# Minibinder variants against an Aeromonas SOCS box domain-containing protein

Target, a SOCS box domain-containing protein from Aeromonas: MLPLIFATLLLINDPKPTMEAQDICEQFVRTRIEIASFDEISALPIPQKVGEWLVEGQVKGPEGPLLFACHLDHQAERWILLNFSLWAPQPIKEV

Starting binder: SEEEERERLREFRDIFREVYEHLAEELAAIIEAGGAVSPEEKERIFRKMRRYRRFFLMASPALQ

Modelled complex:
């Protein structure tokens, strides 16, 4: 009972490392593009990968909305960027 | 290059799928055990799962 409830709370979040991961990823996004705002951002620890985090979200970029993702590693009170990508949302096309 | 970008998206696809499956398993286990999850928490979890599934689909068909 209690472990299952804590597991849901853990997925929903320990706020301090969650905010740190989000802040780090935001800084990386800002180094790549000029943005007006972050529309959505979410950070979660990656299951079974101790210290690794996935941060993802959407921003308003100069040419429209962009999706982003950061793969972070948190070791010894440091955050390391392992991978980073930006995508333009792609509608389904008839071609 | 486009191949490098595709490889990065493939890596994220696998991460997004792993997190999505974990969220689904945790939610199902809580419901099965009779645990209470507020409507607000359910909606937050479902919103994350929908967004992760969107990333997974973008990284799979459009870029492979």
């Amino acid at each position: 009972m209690l472990p299952l409830i804590f597991a849901t709370l853990l997925l929903i979040n320990d706020p301090k490392p969650t905010m740190e991961a989000q802040d780090i990823c935001e800084q990386f996004v800002r180094t790549r593009i000029e943005i007006a705002s972050f529309d959505e951002i979410s950070a979660l620890p990656i299951p079974q990968k101790v210290g690794e985090w996935l941060v993802e979200g959407q921003v308003k970029g100069p040419e429209g909305p962009l999706l982003f993702a950061c793969h972070l590693d948190h070791q010894a009170e440091r955050w390391i960027l392992l991978n980073f990508s930006l995508w333009a949302p792609q509608p389904i096309k008839e071609v | 290059s486009e191949e490098e970008e595709r490889e990065r998206l493939r890596e994220f696809r696998d991460i997004f799928r792993e997190v999505y499956e974990h969220l689904a398993e945790e939610l199902a286990a809580i419901i099965e055990a009779g645990g209470a999850v507020s409507p607000e928490e359910k909606e937050r979890i479902f919103r994350k799962m929908r967004r992760y599934r969107r990333f997974f689909l973008m990284a799979s068909p459009a870029l492979q």

Nothing here was measured; all structures and outcomes came from computational prediction.

## Step 1: Arg8Tyr

With Arg8Tyr in place, the target was predicted to be engaged far worse than by the starting design. Arg8, in the binder's first helix, had rested against target Asn83. The variant could not be placed reliably, so its contacts were unknown. A rigid aromatic ring may have fitted poorly where a flexible polar chain had been.

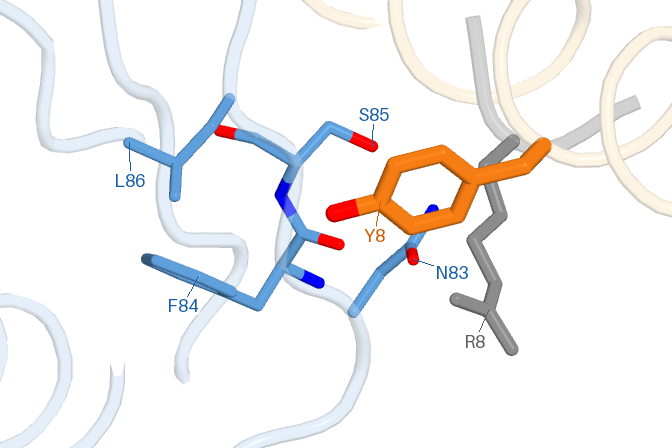
Arg8Tyr laid onto the earlier pose, with the old side chain gray, the new one orange, and target Asn83, Phe84, Ser85 and Leu86 blue. Here and below, any dashes link polar atoms that lie close in one sampled model; the text counts only contacts that most of the models share.

## Step 2: Phe16Leu and Leu23Val

The modelled interface after Phe16Leu and Leu23Val was far less stable. On the binder's first helix, Phe16 had covered target Leu54, Glu56 and Ala69, while Leu23 had met target Leu44. No dependable binding mode emerged. Both edits removed nonpolar bulk, perhaps leaving this surface poorly covered, but neither was tested alone.

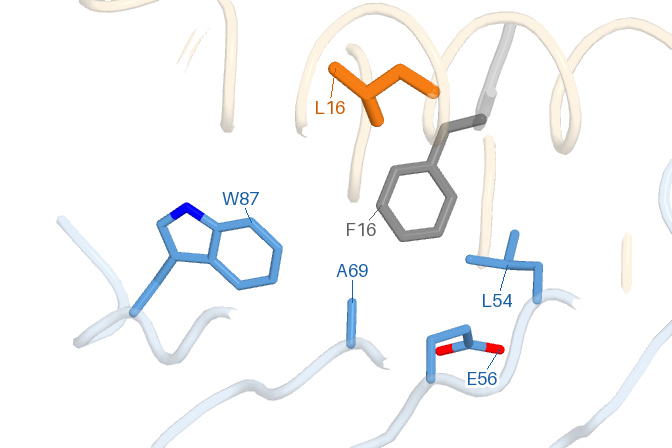
Phe16Leu laid onto the earlier pose, beside target Leu54, Glu56, Ala69 and Trp87.

## Step 3: Glu11Arg and Arg51Gln

Following Glu11Arg and Arg51Gln, the complex showed essentially unchanged predicted binding. Binder position 11 kept its hydrogen bond to target Asn83 despite the charge reversal. On the second helix, Gln51 replaced the arginine's salt bridges to target Glu40 and Glu56 with hydrogen bonds. Binder Arg54 also paired with Glu40, possibly compensating. Neither edit was kept.

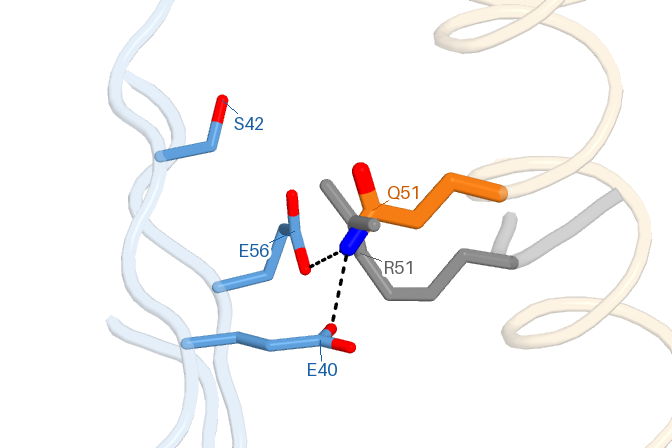
Arg51Gln with target Glu40, Ser42 and Glu56.

## Step 4: Leu23Met and Tyr52Lys

The Leu23Met and Tyr52Lys variant did essentially nothing to computed binding. Binder Met23 touched target Leu44 as the leucine had. Binder Lys52 exchanged the tyrosine's packing against target Leu44 and Glu56 for a salt bridge to Glu56. The binder shifted, bringing its Val19 and Tyr20 onto Leu44, which may have offset the missing ring. The starting design remained the best design so far.

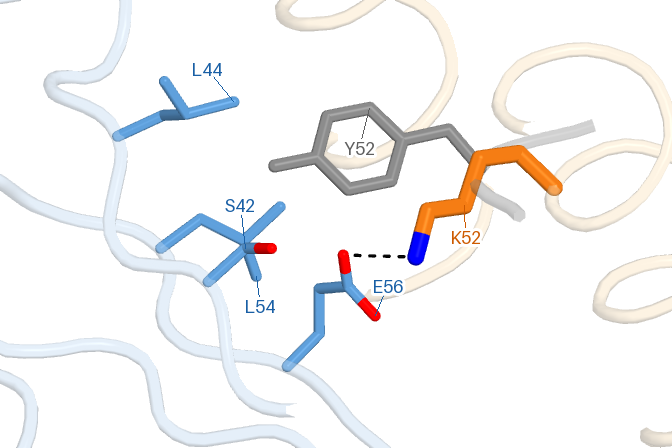
Tyr52Lys with target Ser42, Leu44, Leu54 and Glu56.

## Step 5: Tyr52Ala and Met58Gln

In terms of predicted binding, Tyr52Ala and Met58Gln made the binder far superior to the best design so far, and both were carried forward. Binder Met58 had lain against target Leu67, Trp87 and Pro89. Gln58 kept Leu67 and Pro89, reached Ile92, and formed backbone-mediated hydrogen bonds with Trp87 and Gln90. Glutamine can both pack and offer an amide to an exposed loop backbone.

Binder Ala52 lost the tyrosine's hold on target Leu44 and Glu56. The binder also moved, setting its Lys48 against target Leu44, its Arg51 against Ser42 and its Arg54 in a salt bridge with Glu40. The gain could not be assigned to either edit alone.

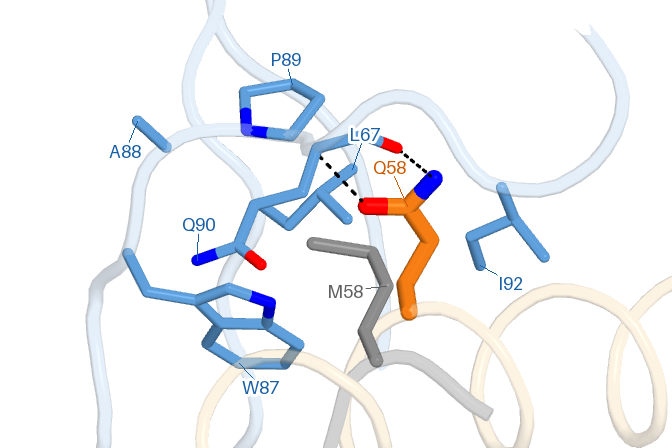
Met58Gln with target Leu67, Trp87, Pro89, Gln90 and Ile92.

## Step 6: Arg8Leu and Ile15Val

With Arg8Leu and Ile15Val in place, modelled engagement of the target was far worse than for the best design so far. Binder Arg8 had packed against target Asn83 and made a backbone hydrogen bond with it, while Ile15 had sat among target Ile46, Leu54 and His71. The binder adopted another pose, in which neither new residue held a lasting contact. Lost polarity at 8, lost bulk at 15, or both could have been responsible.

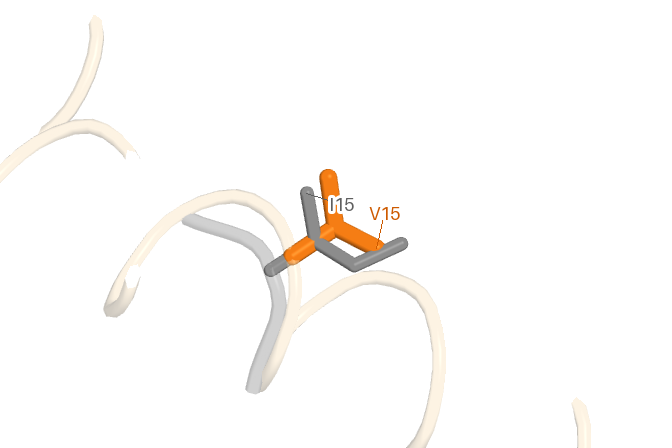
Ile15Val, with the old binder laid onto the new pose and no target residue near enough to draw.

## Step 7: Pro61Ala

The interface after Pro61Ala was predicted to be far more stable, and the edit was kept. Pro61, near the end of the binder's second helix, had only grazed target Gln90. Ala61 settled against it, as did binder Ala62, and binder Val19 reached target Leu44, although Gln58 lost its backbone hydrogen bond to target Trp87. Proline lacks the amide hydrogen that helices use, so alanine probably allowed a more regular helix beside the target loop.

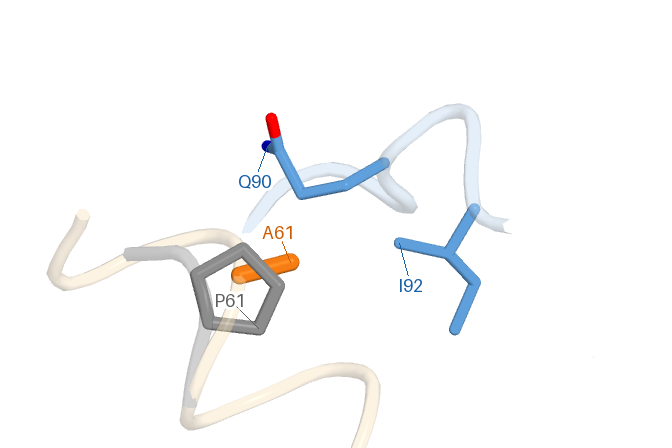
Pro61Ala with target Gln90 and Ile92.

## Step 8: Leu9Ile

Following Leu9Ile, the complex showed impaired binding in the prediction, and leucine was retained. Either side chain lay against target Trp87. Elsewhere, binder Val19 left target Leu44, binder Ala62 moved from target Gln90 to Trp87, and binder Glu5 gained a hydrogen bond to target Ser85. The local contacts did not explain the decline, though branching nearer the backbone may have altered how the helix sat.

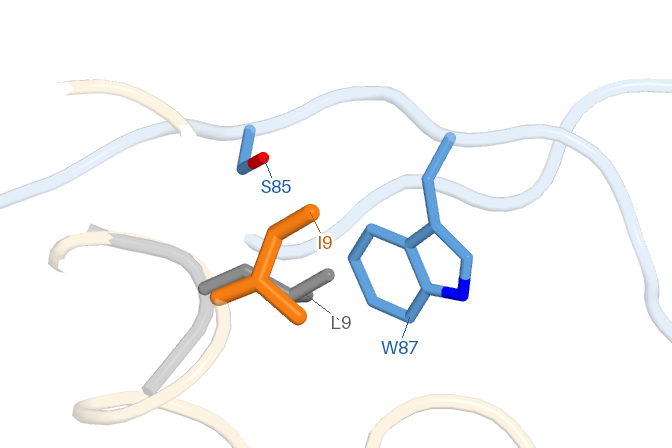
Leu9Ile with target Ser85 and Trp87.

## Step 9: Ile30Phe and Gln58Ile

Relative to the best design so far, Ile30Phe and Gln58Ile left expected binding about where it was, and were not kept. Binder position 30 stayed against target Phe6 and Leu9. Binder Ile58 retained target Leu67 and Pro89 but gave up Ile92 and Gln90, including the hydrogen bond. New contacts from the first helix to target Ile12, Pro47 and Gln48 may have balanced this. The amide at 58 appeared dispensable, at least in this pairing.

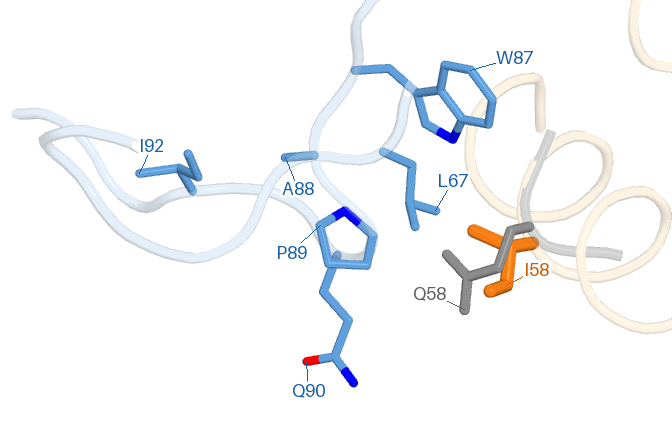
Gln58Ile with target Leu67, Trp87, Pro89, Gln90 and Ile92.

## Step 10: Ile15Trp

For computed binding, Ile15Trp put the binder on par with the best design so far. The indole kept the isoleucine's contacts with target Ile46, Leu54 and His71 and extended to Lys49. Among other adjustments, binder Leu23 regained target Leu44 and binder Arg8 lost its backbone hydrogen bond to target Asn83. The site seemed to accept extra bulk without rewarding it, and Ile15 stayed.

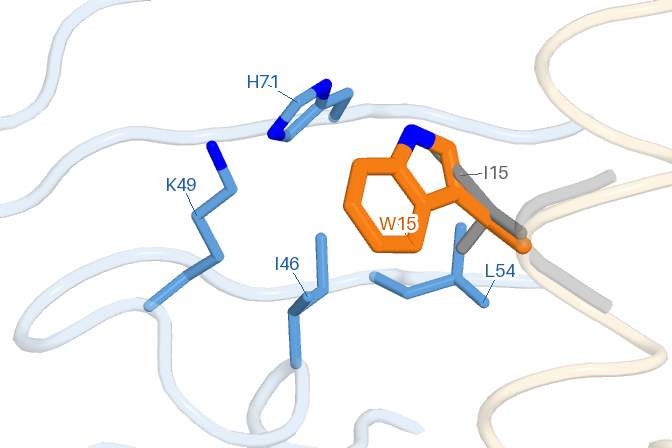
Ile15Trp with target Ile46, Lys49, Leu54 and His71.

## Step 11: Ile15Ser and Val19Met

With Ile15Ser and Val19Met in place, the target was engaged far worse in the model. Binder Ile15 had covered target Ile46, Leu54 and His71, and Val19 had met target Leu44. The binder docked differently, with neither replacement in steady contact. A small polar serine plausibly suited this largely nonpolar patch poorly, though the longer methionine could also have contributed.

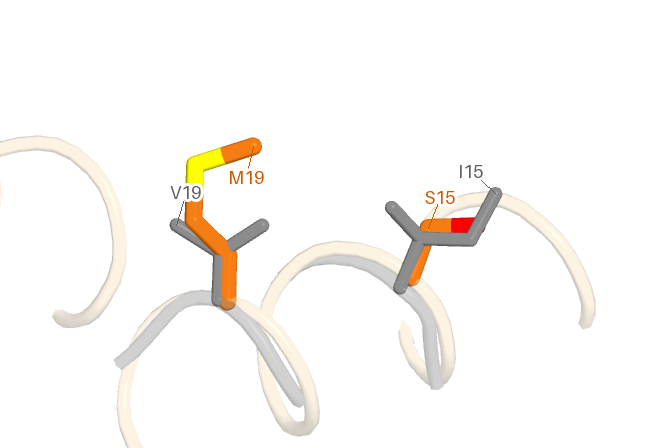
Ile15Ser and Val19Met, with the old binder laid onto the new pose and no target residue close enough to show.

## Step 12: Leu9Tyr and Phe55His

The predicted interface after Leu9Tyr and Phe55His was much less stable. Binder Leu9 and Phe55 had met target Trp87 from separate helices, with Phe55 also spanning target Glu56, Gly57 and Leu67. Both positions disengaged as the binder took a different orientation. Added polarity around Trp87 was a possible cause, but the edits could not be separated.

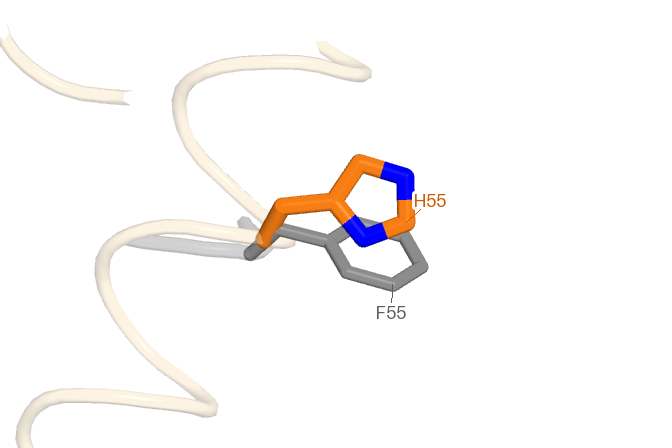
Phe55His, with the old binder laid onto the new pose and no target residue within drawing range.

## Step 13: Glu41Arg and Lys48Glu

Following Glu41Arg and Lys48Glu, the complex showed severely impaired predicted binding. On the binder's second helix, Glu41 had only brushed target Asn13, whereas Lys48 had leaned on target Ile12 and Leu44 and hydrogen-bonded to Ser42. The pose changed, and neither new residue stayed in contact. Glutamate at 48 may have been unwelcome on a surface bearing target Glu40 and Glu56, although its effect was not isolated.

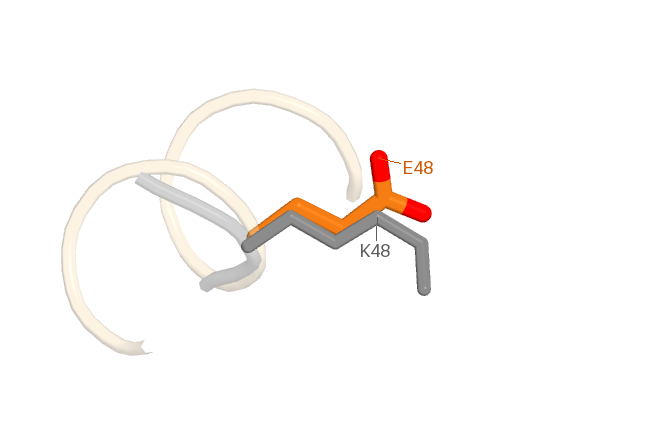
Lys48Glu, with the old binder laid onto the new pose and no target residue near enough to appear.

## Step 14: Ile45Gln and Ala52Tyr

The Ile45Gln and Ala52Tyr variant improved modelled binding and became the best design so far. Binder Ala52 had scarcely reached target Glu56. The restored tyrosine lay across target Leu44, Leu54 and Glu56 and hydrogen-bonded to Glu56, while binder Arg51 gained a salt bridge to that glutamate and a hydrogen bond to its backbone. Binder Gln45 lost the isoleucine's contact with target Leu9. A ring with a polar tip seemed well matched to the mixed surface opposite position 52, but a contribution from Gln45 could not be excluded.

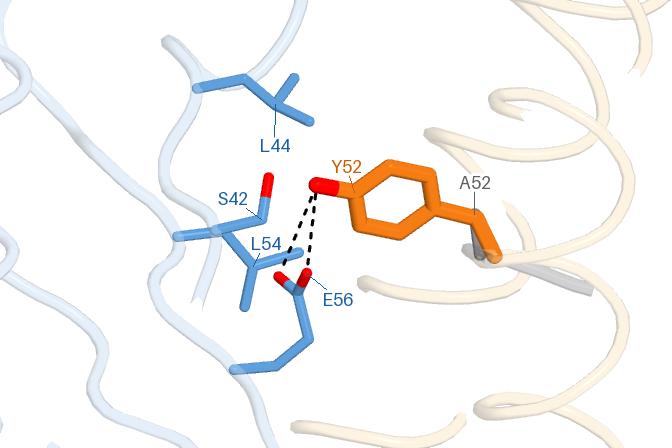
Ala52Tyr with target Ser42, Leu44, Leu54 and Glu56.

## Step 15: Arg8Gln

In terms of expected binding, Arg8Gln left the binder level with the best design so far, and it was not carried forward. Gln8 preserved both the packing and the backbone hydrogen bond with target Asn83. Set beside the tyrosine and leucine variants, this suggested that a flexible polar side chain served here without needing a positive charge.

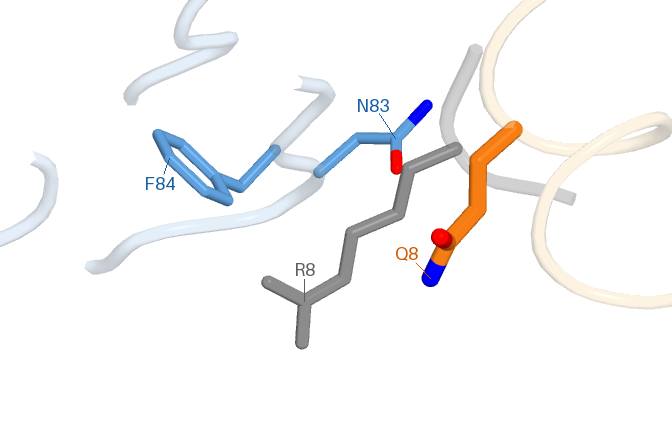
Arg8Gln with target Asn83 and Phe84.

## Step 16: Phe12Gln and Phe55Ile

With Phe12Gln and Phe55Ile in place, predicted engagement fell far below that of the best design so far. Binder Phe12 had nestled among target Leu54, Ala69, Cys70, His71, Asn83, Phe84 and Ser85. Gln12 reached only Ala69 and Asn83, hydrogen-bonding to the Ala69 backbone. Binder Ile55 kept target Glu56, Leu67 and Trp87 but lost Gly57, and binder Glu11 lost its hydrogen bond to Asn83. The shrunken footprint at 12 was a likely cause, though both rings were removed together.

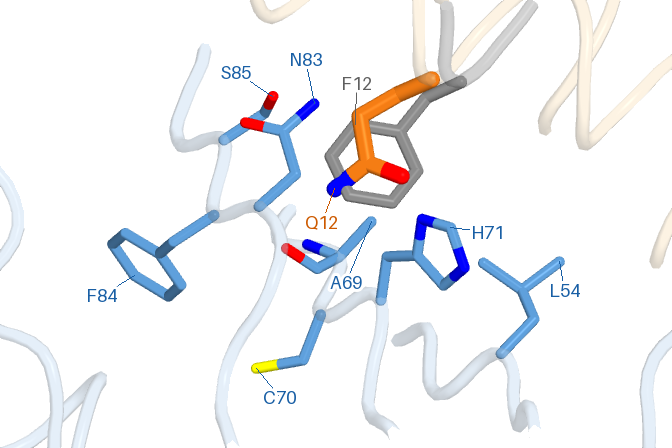
Phe12Gln with target Leu54, Ala69, Cys70, His71, Asn83, Phe84 and Ser85.

## The resulting design and the target's preferences

The best design overall came from step 14 and was predicted to bind far better than the start, with a confidently modelled interface. It carried Ile45Gln, Met58Gln and Pro61Ala, with position 52 back at tyrosine.

Final binder: SEEEERERLREFRDIFREVYEHLAEELAAIIEAGGAVSPEEKERQFRKMRRYRRFFLQASAALQ

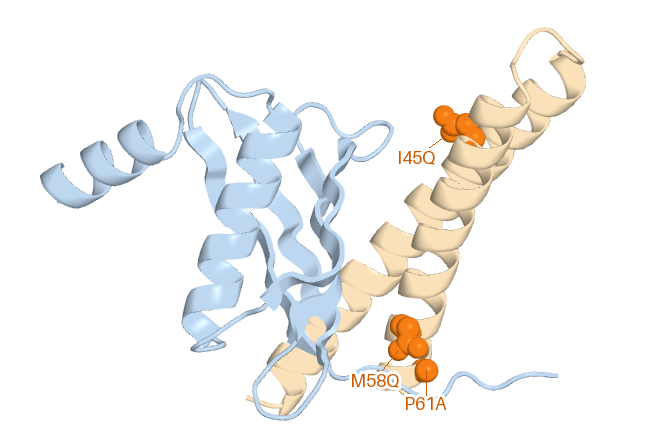
The whole final complex, with the target pale blue, the binder pale orange, and side chains that differ from the start as orange spheres.

On the binder's first helix, the predictions favored a nonpolar face against the target's strands: Phe12 by target Ala69 and His71, Phe16 by Leu54, and leucine rather than isoleucine at 9 by Trp87. Position 15 accepted isoleucine or tryptophan. Flexible polar residues at 8 and 11 suited target Asn83, with charge apparently mattering little.

On the second helix, they favored Phe55 against target Leu67 and Trp87, and positively charged or hydrogen-bonding side chains at 48, 51 and 54 toward target Glu40, Ser42 and Glu56. Tyr52 fitted well, though it was replaceable in some combinations. Near the target's Pro89 to Ile92 loop, they favored glutamine at 58, with isoleucine tolerated in one pairing, and alanine over proline at 61, the only gain traced to a single edit.

The predictions argued against tyrosine at binder position 8. On the evidence of paired edits, they also argued against shrinking the nonpolar core of the interface, making it more polar, or reversing the charges at 41 and 48.